User: How does this nanobody sit on the RNA-binding protein KhpA?

Target sequence, possibly a single domain: MLEEALEHLVKGIVDNPDDVQVASRNLRRGRVLEVRVHPDDLGKVIGRNGRTARALRTVVGAIGGRGVRVDLVDVDHVR

Starting nanobody: QVQLQESGGGLVQAGGSLRLSCKASGILLSRYPTTWYRQAPGKERELVALITIDGFTYTVDSVKGRFTISRDNVQNTVYLEMNNLKPEDTAVYYCNALKITTGVEYWGQGTQVTVSS

Folding the sequences together gives this model.
């Protein structure tokens, strides 16, 4: 559910919505939502001075609480 | 000038229903993720429901199955339908529109919901 909400928020701001993927991982310090986007969209999701990423993290924090973090990567990150 | 105006609050007995409205001017709510928050006396403001630009809806567990968020793009209004209201739902309810690309938030002034037992 939280992953879906974040996925839909990100799809609303990128040029390649079909490449948006959100996955949840549990780490020792809490839950991480990993957002993958097309490489051409990474800058849009971060935004000038990081303001877009900050807005996304604010909404995710309001839903999921203090223990949920958001990582933004492109779909080619692991390669 | 951007304005969000909430309405539809009031006093209702437990088990009752209310529909809140958030009418916007100066922006089109179809282009902004829109959220209902609430704040009870002495508590922090909490998110209740969210609707995204593409129409995905999310509600928090405490109100799931009882509250429904929706949007009418013709009326430029977002609604919160509240059913089976409980005293713990008593709060001021606020509408929020977020411009994700800039981080700018627009807030209404709030509407009081009071649920008596």
């Amino acid at each position: 559910m939280l992953e879906e909400a974040l996925e839909h928020l990100v799809k609303g701001i990128v040029d390649n919505p079909d490449d948006v993927q959100v996955a949840s991982r549990n780490l020792r310090r809490g839950r991480v939502l990993e957002v993958r986007v097309h490489p051409d969209d990474l800058g849009k999701v971060i935004g000038r001075n990081g303001r877009t990423a900050r807005a996304l993290r604010t909404v995710v924090g309001a839903i999921g609480g203090r223990g949920v973090r958001v990582d933004l990567v492109d779909v080619d990150h692991v390669r | 000038q951007v304005q969000l105006q909430e309405s539809g609050g009031g006093l209702v007995q437990a088990g009752g229903s209310l529909r809140l409205s958030c009418k916007a001017s100066g922006i089109l709510l179809s282009r902004y993720p829109t959220t209902w928050y609430r704040q009870a006396p002495g508590k922090e403001r909490e998110l209740v429901a969210l609707i995204t630009i593409d129409g995905f809806t999310y509600t928090v567990d405490s109100v799931k199955g009882r509250f429904t968020i929706s949007r009418d793009n013709v009326q430029n209004t977002v609604y919160l339908e509240m059913n089976n209201l409980k005293p713990e739902d008593t709060a001021v309810y606020y509408c929020n529109a977020l411009k994700i690309t800039t981080g700018v938030e627009y807030w209404g002034q709030g509407t009081q919901v009071t649920v008596s037992s």

Expert: It covers a helical, largely hydrophobic face. Numbering runs sequentially along each chain, without an antibody scheme. In the binder's CDR2, T52, D54, F56 and Y58 gather around target A5, H8 and L9, with D54 hydrogen bonding to H8. P33 in CDR1 touches target L9, and framework L47 meets target A62 and I63. From CDR3, I100 rests against target L9, I13 and L56, L98 meets target A55, and T101 makes a backbone hydrogen bond to the target's own T52.

All structures and outcomes here are computed predictions, with nothing measured in an assay. Each round mutates the binder and is compared with the baseline, the best design so far.

User: What does T52K do in the first round?

Expert: Predicted affinity is far lower. The binder's threonine sits against target H8 and L9, and with lysine no reliable complex emerges. A long, charged side chain probably cannot fit there.

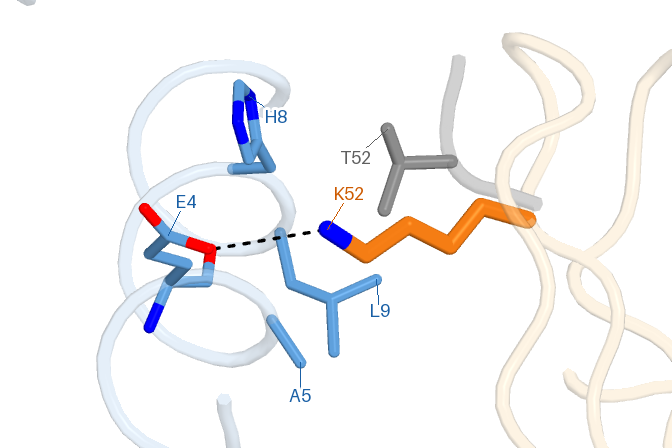
T52K near target E4, A5, H8 and L9, with the old side chain gray, the new one orange and target residues blue. Only one of the repeated predictions is pictured each time, with dashes for its possible hydrogen bonds; only those that persist from model to model count as bonds in the text.

User: And T52L?

Expert: It scores below the baseline. Leucine still touches target H8 and L9, and binder L50 gains target I63, but binder Y58 loses target M1. The extra bulk may shift how CDR2 sits.

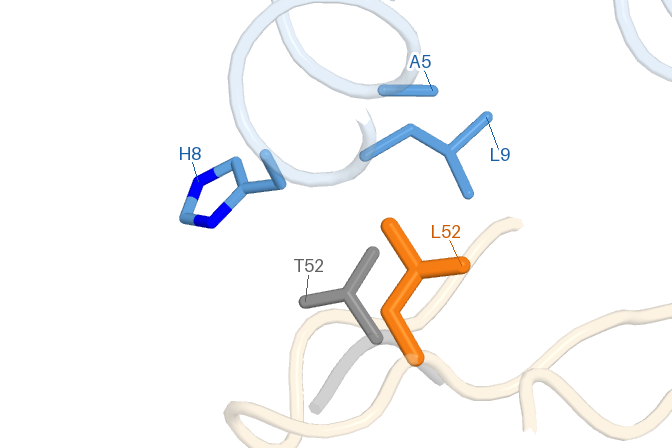
T52L beside target A5, H8 and L9.

User: What about F56E, also in CDR2?

Expert: F56E is a much poorer predicted binder. The phenylalanine lies across target E4, A5 and H8, whereas the variant has no dependable placement. Glutamate removes a broad ring and could repel target E4.

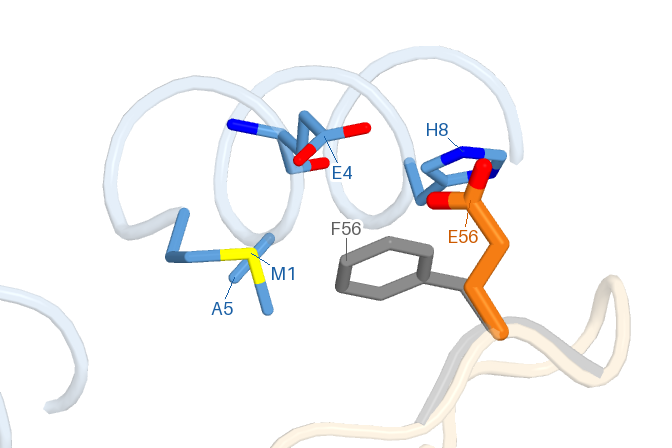
F56E laid onto the earlier design's pose, with target M1, E4, A5 and H8.

User: How does P33V fare in CDR1?

Expert: Predicted affinity is higher, and this becomes the baseline. Valine touches target L9 just as proline does, but CDR3 rearranges: I100 trades target L9 for A55, T101 gains target I13, and L98 loosens from target A55. The benefit may come from how the loops settle, though the contacts do not establish that.

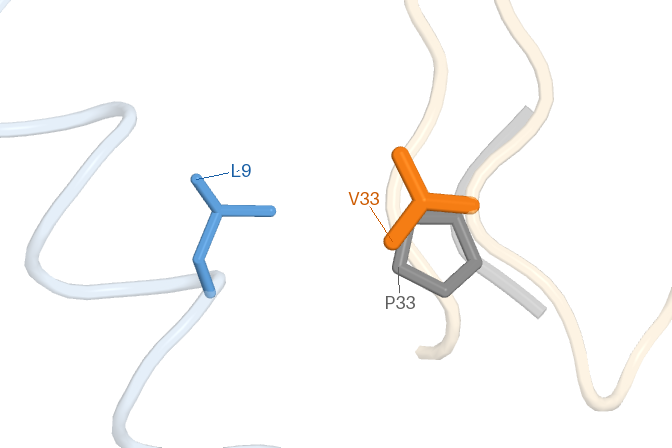
P33V next to target L9.

User: What happens with D54N?

Expert: It scores level with the baseline, so it is not carried forward. Asparagine keeps the hydrogen bond to target H8, although both it and binder T52 lose their packing against that residue. Binder Y37 picks up target A62, and binder I53 picks up target G12. The negative charge appears dispensable.

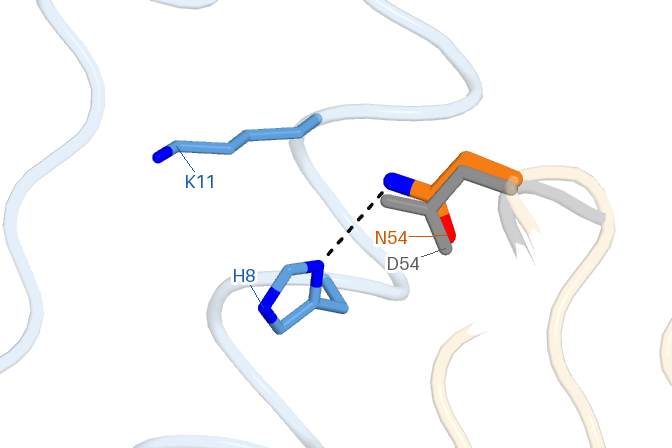
D54N with target H8 and K11.

User: What about I100T in CDR3?

Expert: This is a poorer predicted binder. Isoleucine contacts target I13, A55 and L56, and threonine keeps only I13. A new backbone hydrogen bond to target T52 and renewed contact between binder L98 and target A55 do not compensate. The patch seems to prefer a larger, nonpolar side chain.

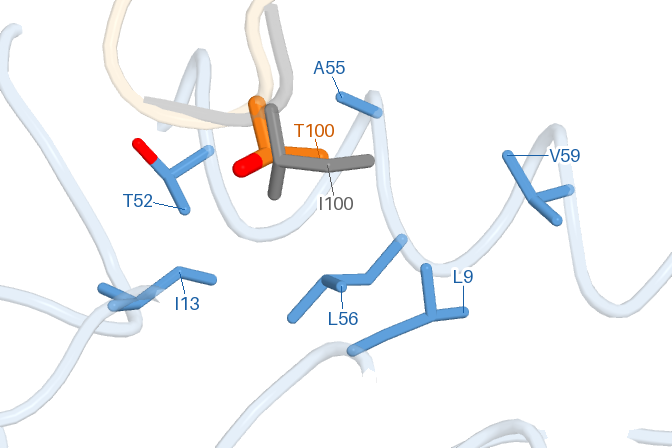
I100T among target L9, I13, T52, A55, L56 and V59.

User: And nearby, L98G?

Expert: It scores far below the baseline. Leucine only grazes target A55 and V59, and glycine makes no lasting contact. So small a loss hardly explains the drop. Leucine may also support the shape of CDR3, which glycine would make more flexible.

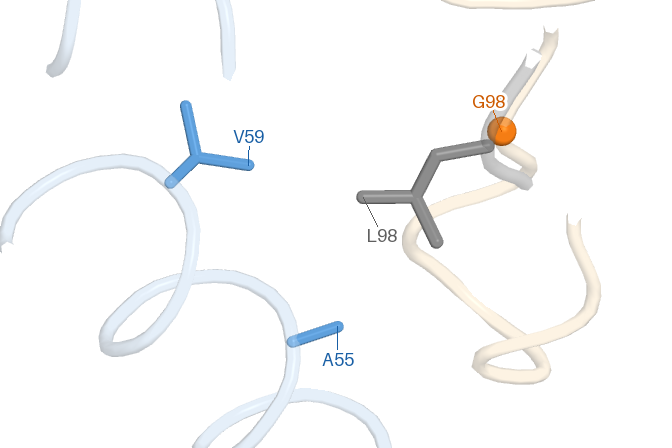
L98G near target A55 and V59.

User: What do L50V, F56K and I100W do together?

Expert: Predicted affinity is much lower, and the binder's position becomes uncertain. In the baseline, L50 touches target I63, F56 covers target E4, A5 and H8, and I100 meets target I13, A55 and L56. Losing the ring at 56 or crowding the patch at 100 could each hurt, but this round cannot separate the mutations.

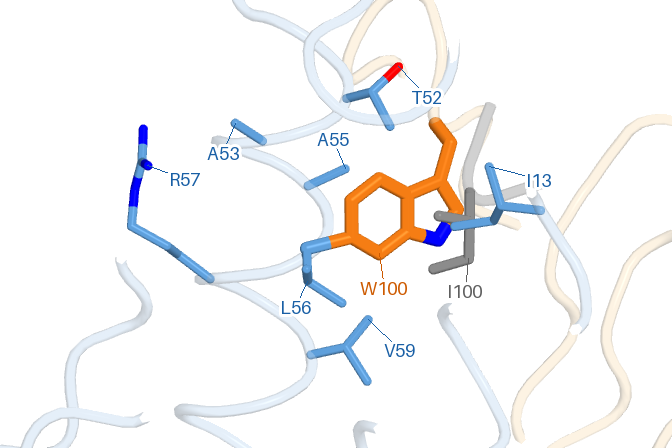
I100W with target I13, T52, A53, A55, L56, R57 and V59.

User: How about I100L?

Expert: It is a better predicted binder and becomes the baseline, keeping V33. Leucine retains target I13, A55 and L56, adds target L9, and makes a backbone hydrogen bond to target T52. Binder L98 also regains target A55. Leucine has the same volume as isoleucine but branches farther from the backbone, which probably suits this hydrophobic patch.

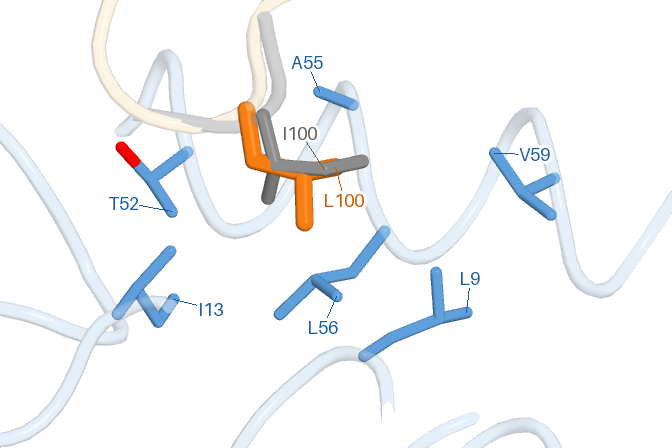
I100L among target L9, I13, T52, A55, L56 and V59.

User: What comes of combining V33W, L50Y and T101S?

Expert: The combination scores far below the baseline and yields no trustworthy complex. Beforehand, V33 touches target L9, L50 touches target I63, and T101 meets target I13 while making backbone hydrogen bonds to target R51 and T52. The new aromatic rings might overfill the interface, though no single mutation can be blamed.

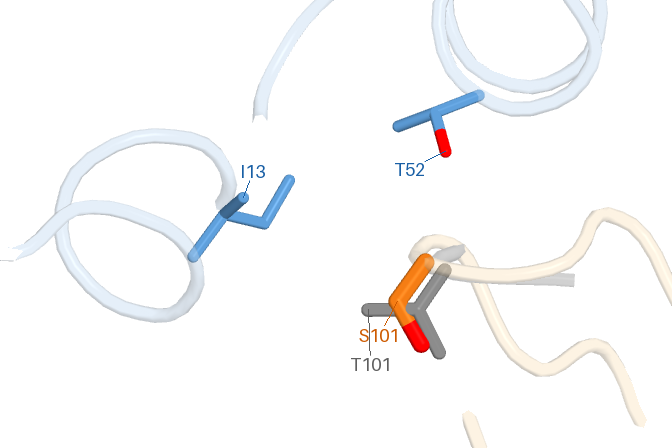
T101S beside target I13 and T52.

User: What does L28I do in CDR1?

Expert: Predicted affinity is essentially unchanged, and the baseline stays. Neither side chain keeps in contact with the target, which fits a conservative swap having little effect.

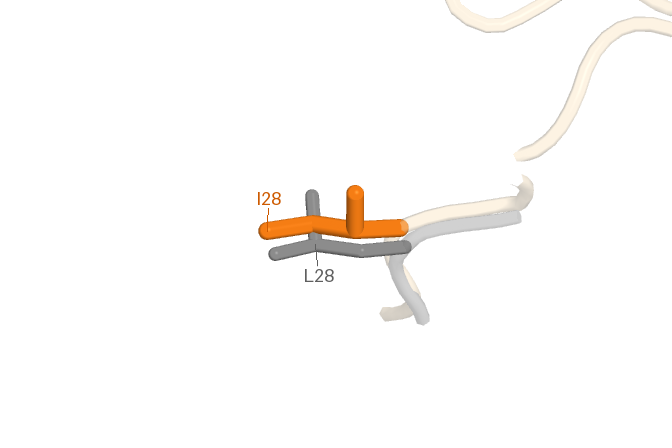
L28I, with no target residue close enough to draw.

User: And T101W?

Expert: It scores below the baseline. Tryptophan keeps the contact with target I13 and the backbone hydrogen bonds to target R51 and T52, so the contacts leave the decline unexplained. The large ring finds no new partner.

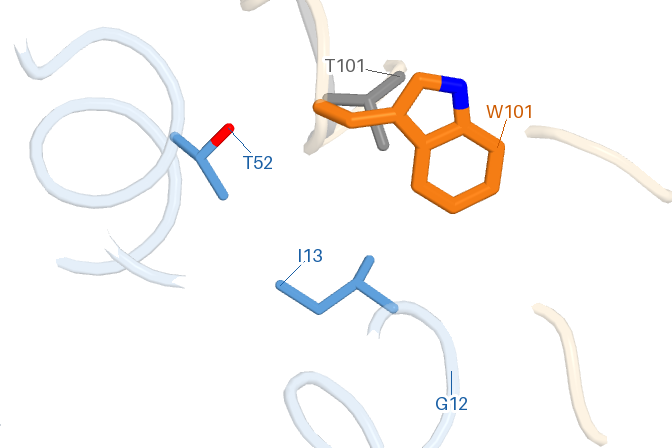
T101W near target G12, I13 and T52.

User: What about L28I, D54N and G103N together?

Expert: Predicted affinity is higher, and all three enter the baseline. I28 stays clear of the target, and N54 keeps the hydrogen bond to target H8 while losing its packing there. In CDR3, G103 only skims target R51 and A55, whereas asparagine settles against both. That makes G103N a plausible contributor, since the other two are neutral individually, but it is never tested alone and the gain belongs to the set.

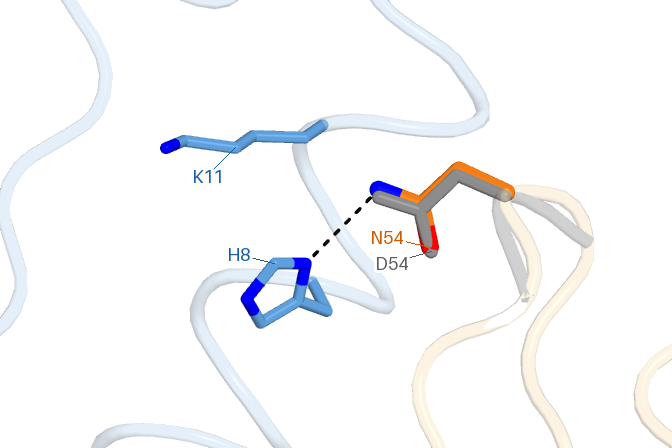
D54N with target H8 and K11.

User: How does L98Y fare?

Expert: L98Y is a poorer predicted binder. Tyrosine keeps leucine's contact with target A55 and adds target T58 and V59, so touching more of the target is not enough. Together with the glycine result, this suggests that a medium-sized aliphatic side chain fits the position best.

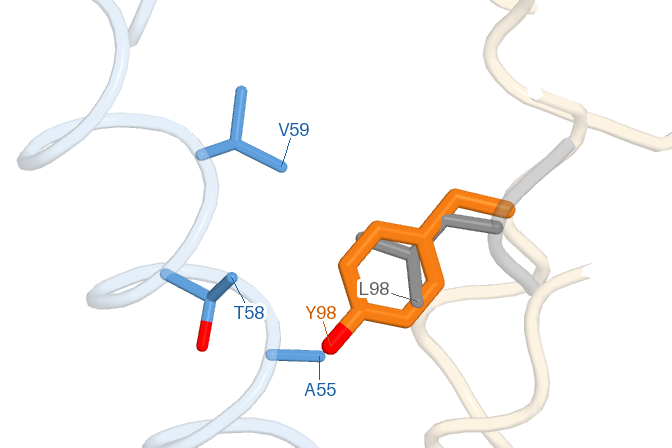
L98Y against target A55, T58 and V59.

User: What happens with L100D?

Expert: Predicted affinity is far lower, with no credible arrangement of the two proteins. Leucine nestles among target L9, I13, A55 and L56. Aspartate would put a charge in that nonpolar patch, where shedding its water is likely to be costly.

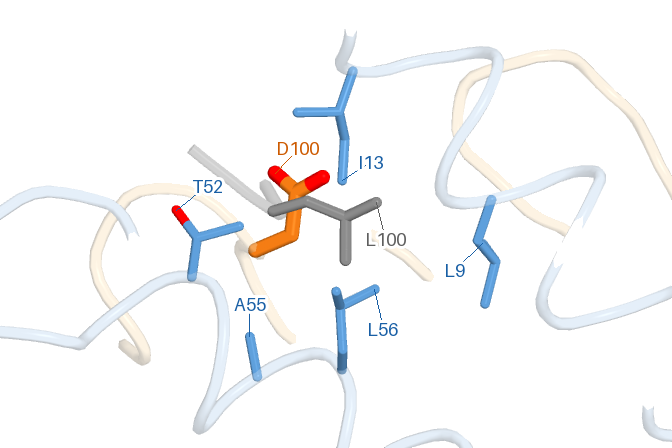
L100D with target L9, I13, T52, A55 and L56.

User: And L50Y, T52S and F56P, all in CDR2?

Expert: Together they score far below the baseline. Y50 hydrogen bonds to the backbone of target A5 and contacts target L9 and V59, where leucine only brushes V59 and I63. However, S52 loosens from target H8 and L9, and P56 keeps target H8 but loses E4 and A5. Binder I53 gains target G12, while N54 loses its hydrogen bond and T101 loses target I13. The losses appear to outweigh the gains, though each mutation's share is unknown.

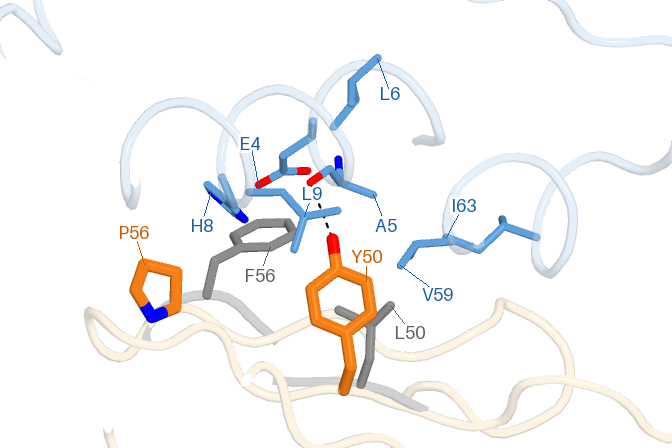
L50Y and F56P with target E4, A5, L6, H8, L9, V59 and I63.

User: What does T52D do?

Expert: It scores about even with the baseline and is not kept. Aspartate touches target H8 and L9 more lightly than threonine, binder N54 loses its hydrogen bond to H8, and binder I53 gains target G12. Given the lysine and leucine results on the starting design, compactness may matter more here than hydrophobicity.

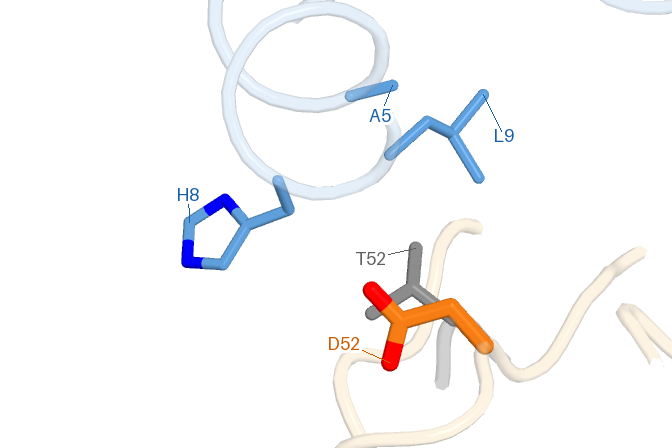
T52D beside target A5, H8 and L9.

User: What about Y58V, L100R and N103A?

Expert: That variant is a much poorer predicted binder, and its placement is unreliable. In the baseline, Y58 spans target M1, A5 and I63, L100 fills the hydrophobic patch, and N103 meets target R51 and A55. Shrinking two side chains while putting a charge in the patch could disrupt all these sites, but the effects cannot be told apart.

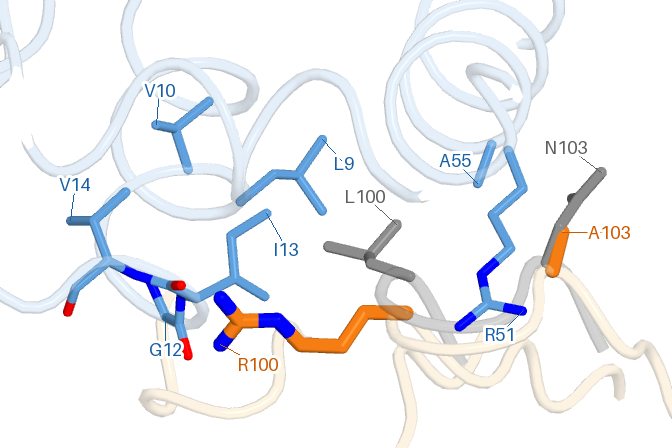
L100R and N103A laid onto the earlier design's pose, with target L9, V10, G12, I13, V14, R51 and A55.

User: Which design is best overall?

Expert: The one carrying L28I, P33V, D54N, I100L and G103N. Its predicted affinity is far higher than the starting design's, and its interface is modelled with confidence.

Final nanobody: QVQLQESGGGLVQAGGSLRLSCKASGIILSRYVTTWYRQAPGKERELVALITINGFTYTVDSVKGRFTISRDNVQNTVYLEMNNLKPEDTAVYYCNALKLTTNVEYWGQGTQVTVSS

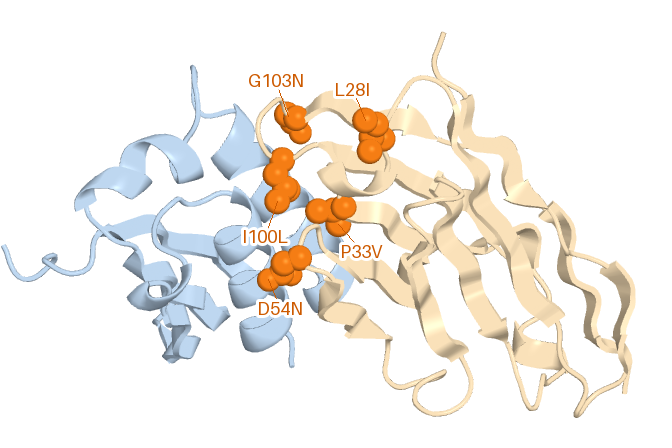
The whole final complex, with the target pale blue, the binder pale orange and side chains that differ from the start as orange spheres.

User: So what does this target want from a binder?

Expert: The predictions favor well-fitted nonpolar side chains against its helices. Binder position 100 does best with leucine, which reaches target L9, I13, A55 and L56. Leucine is also preferred at 98, and valine over proline at 33. Threonine at 101 is favored over tryptophan, although both allow the backbone hydrogen bonds to target R51 and T52. Asparagine at 103 meets target R51 and A55, with support only from a combined round.

In CDR2, the predictions favor phenylalanine at 56 over target E4, A5 and H8, a compact residue at 52, and either aspartate or asparagine at 54 beside target H8. Binder Y58, L47 and Y37 extend the interface across target M1, A62 and I63, though none is tested alone.

The changes to avoid, by these predictions, are polar or charged residues at 100, replacing the ring at 56 with a charge, glycine at 98, and added bulk at 52, 98 or 101.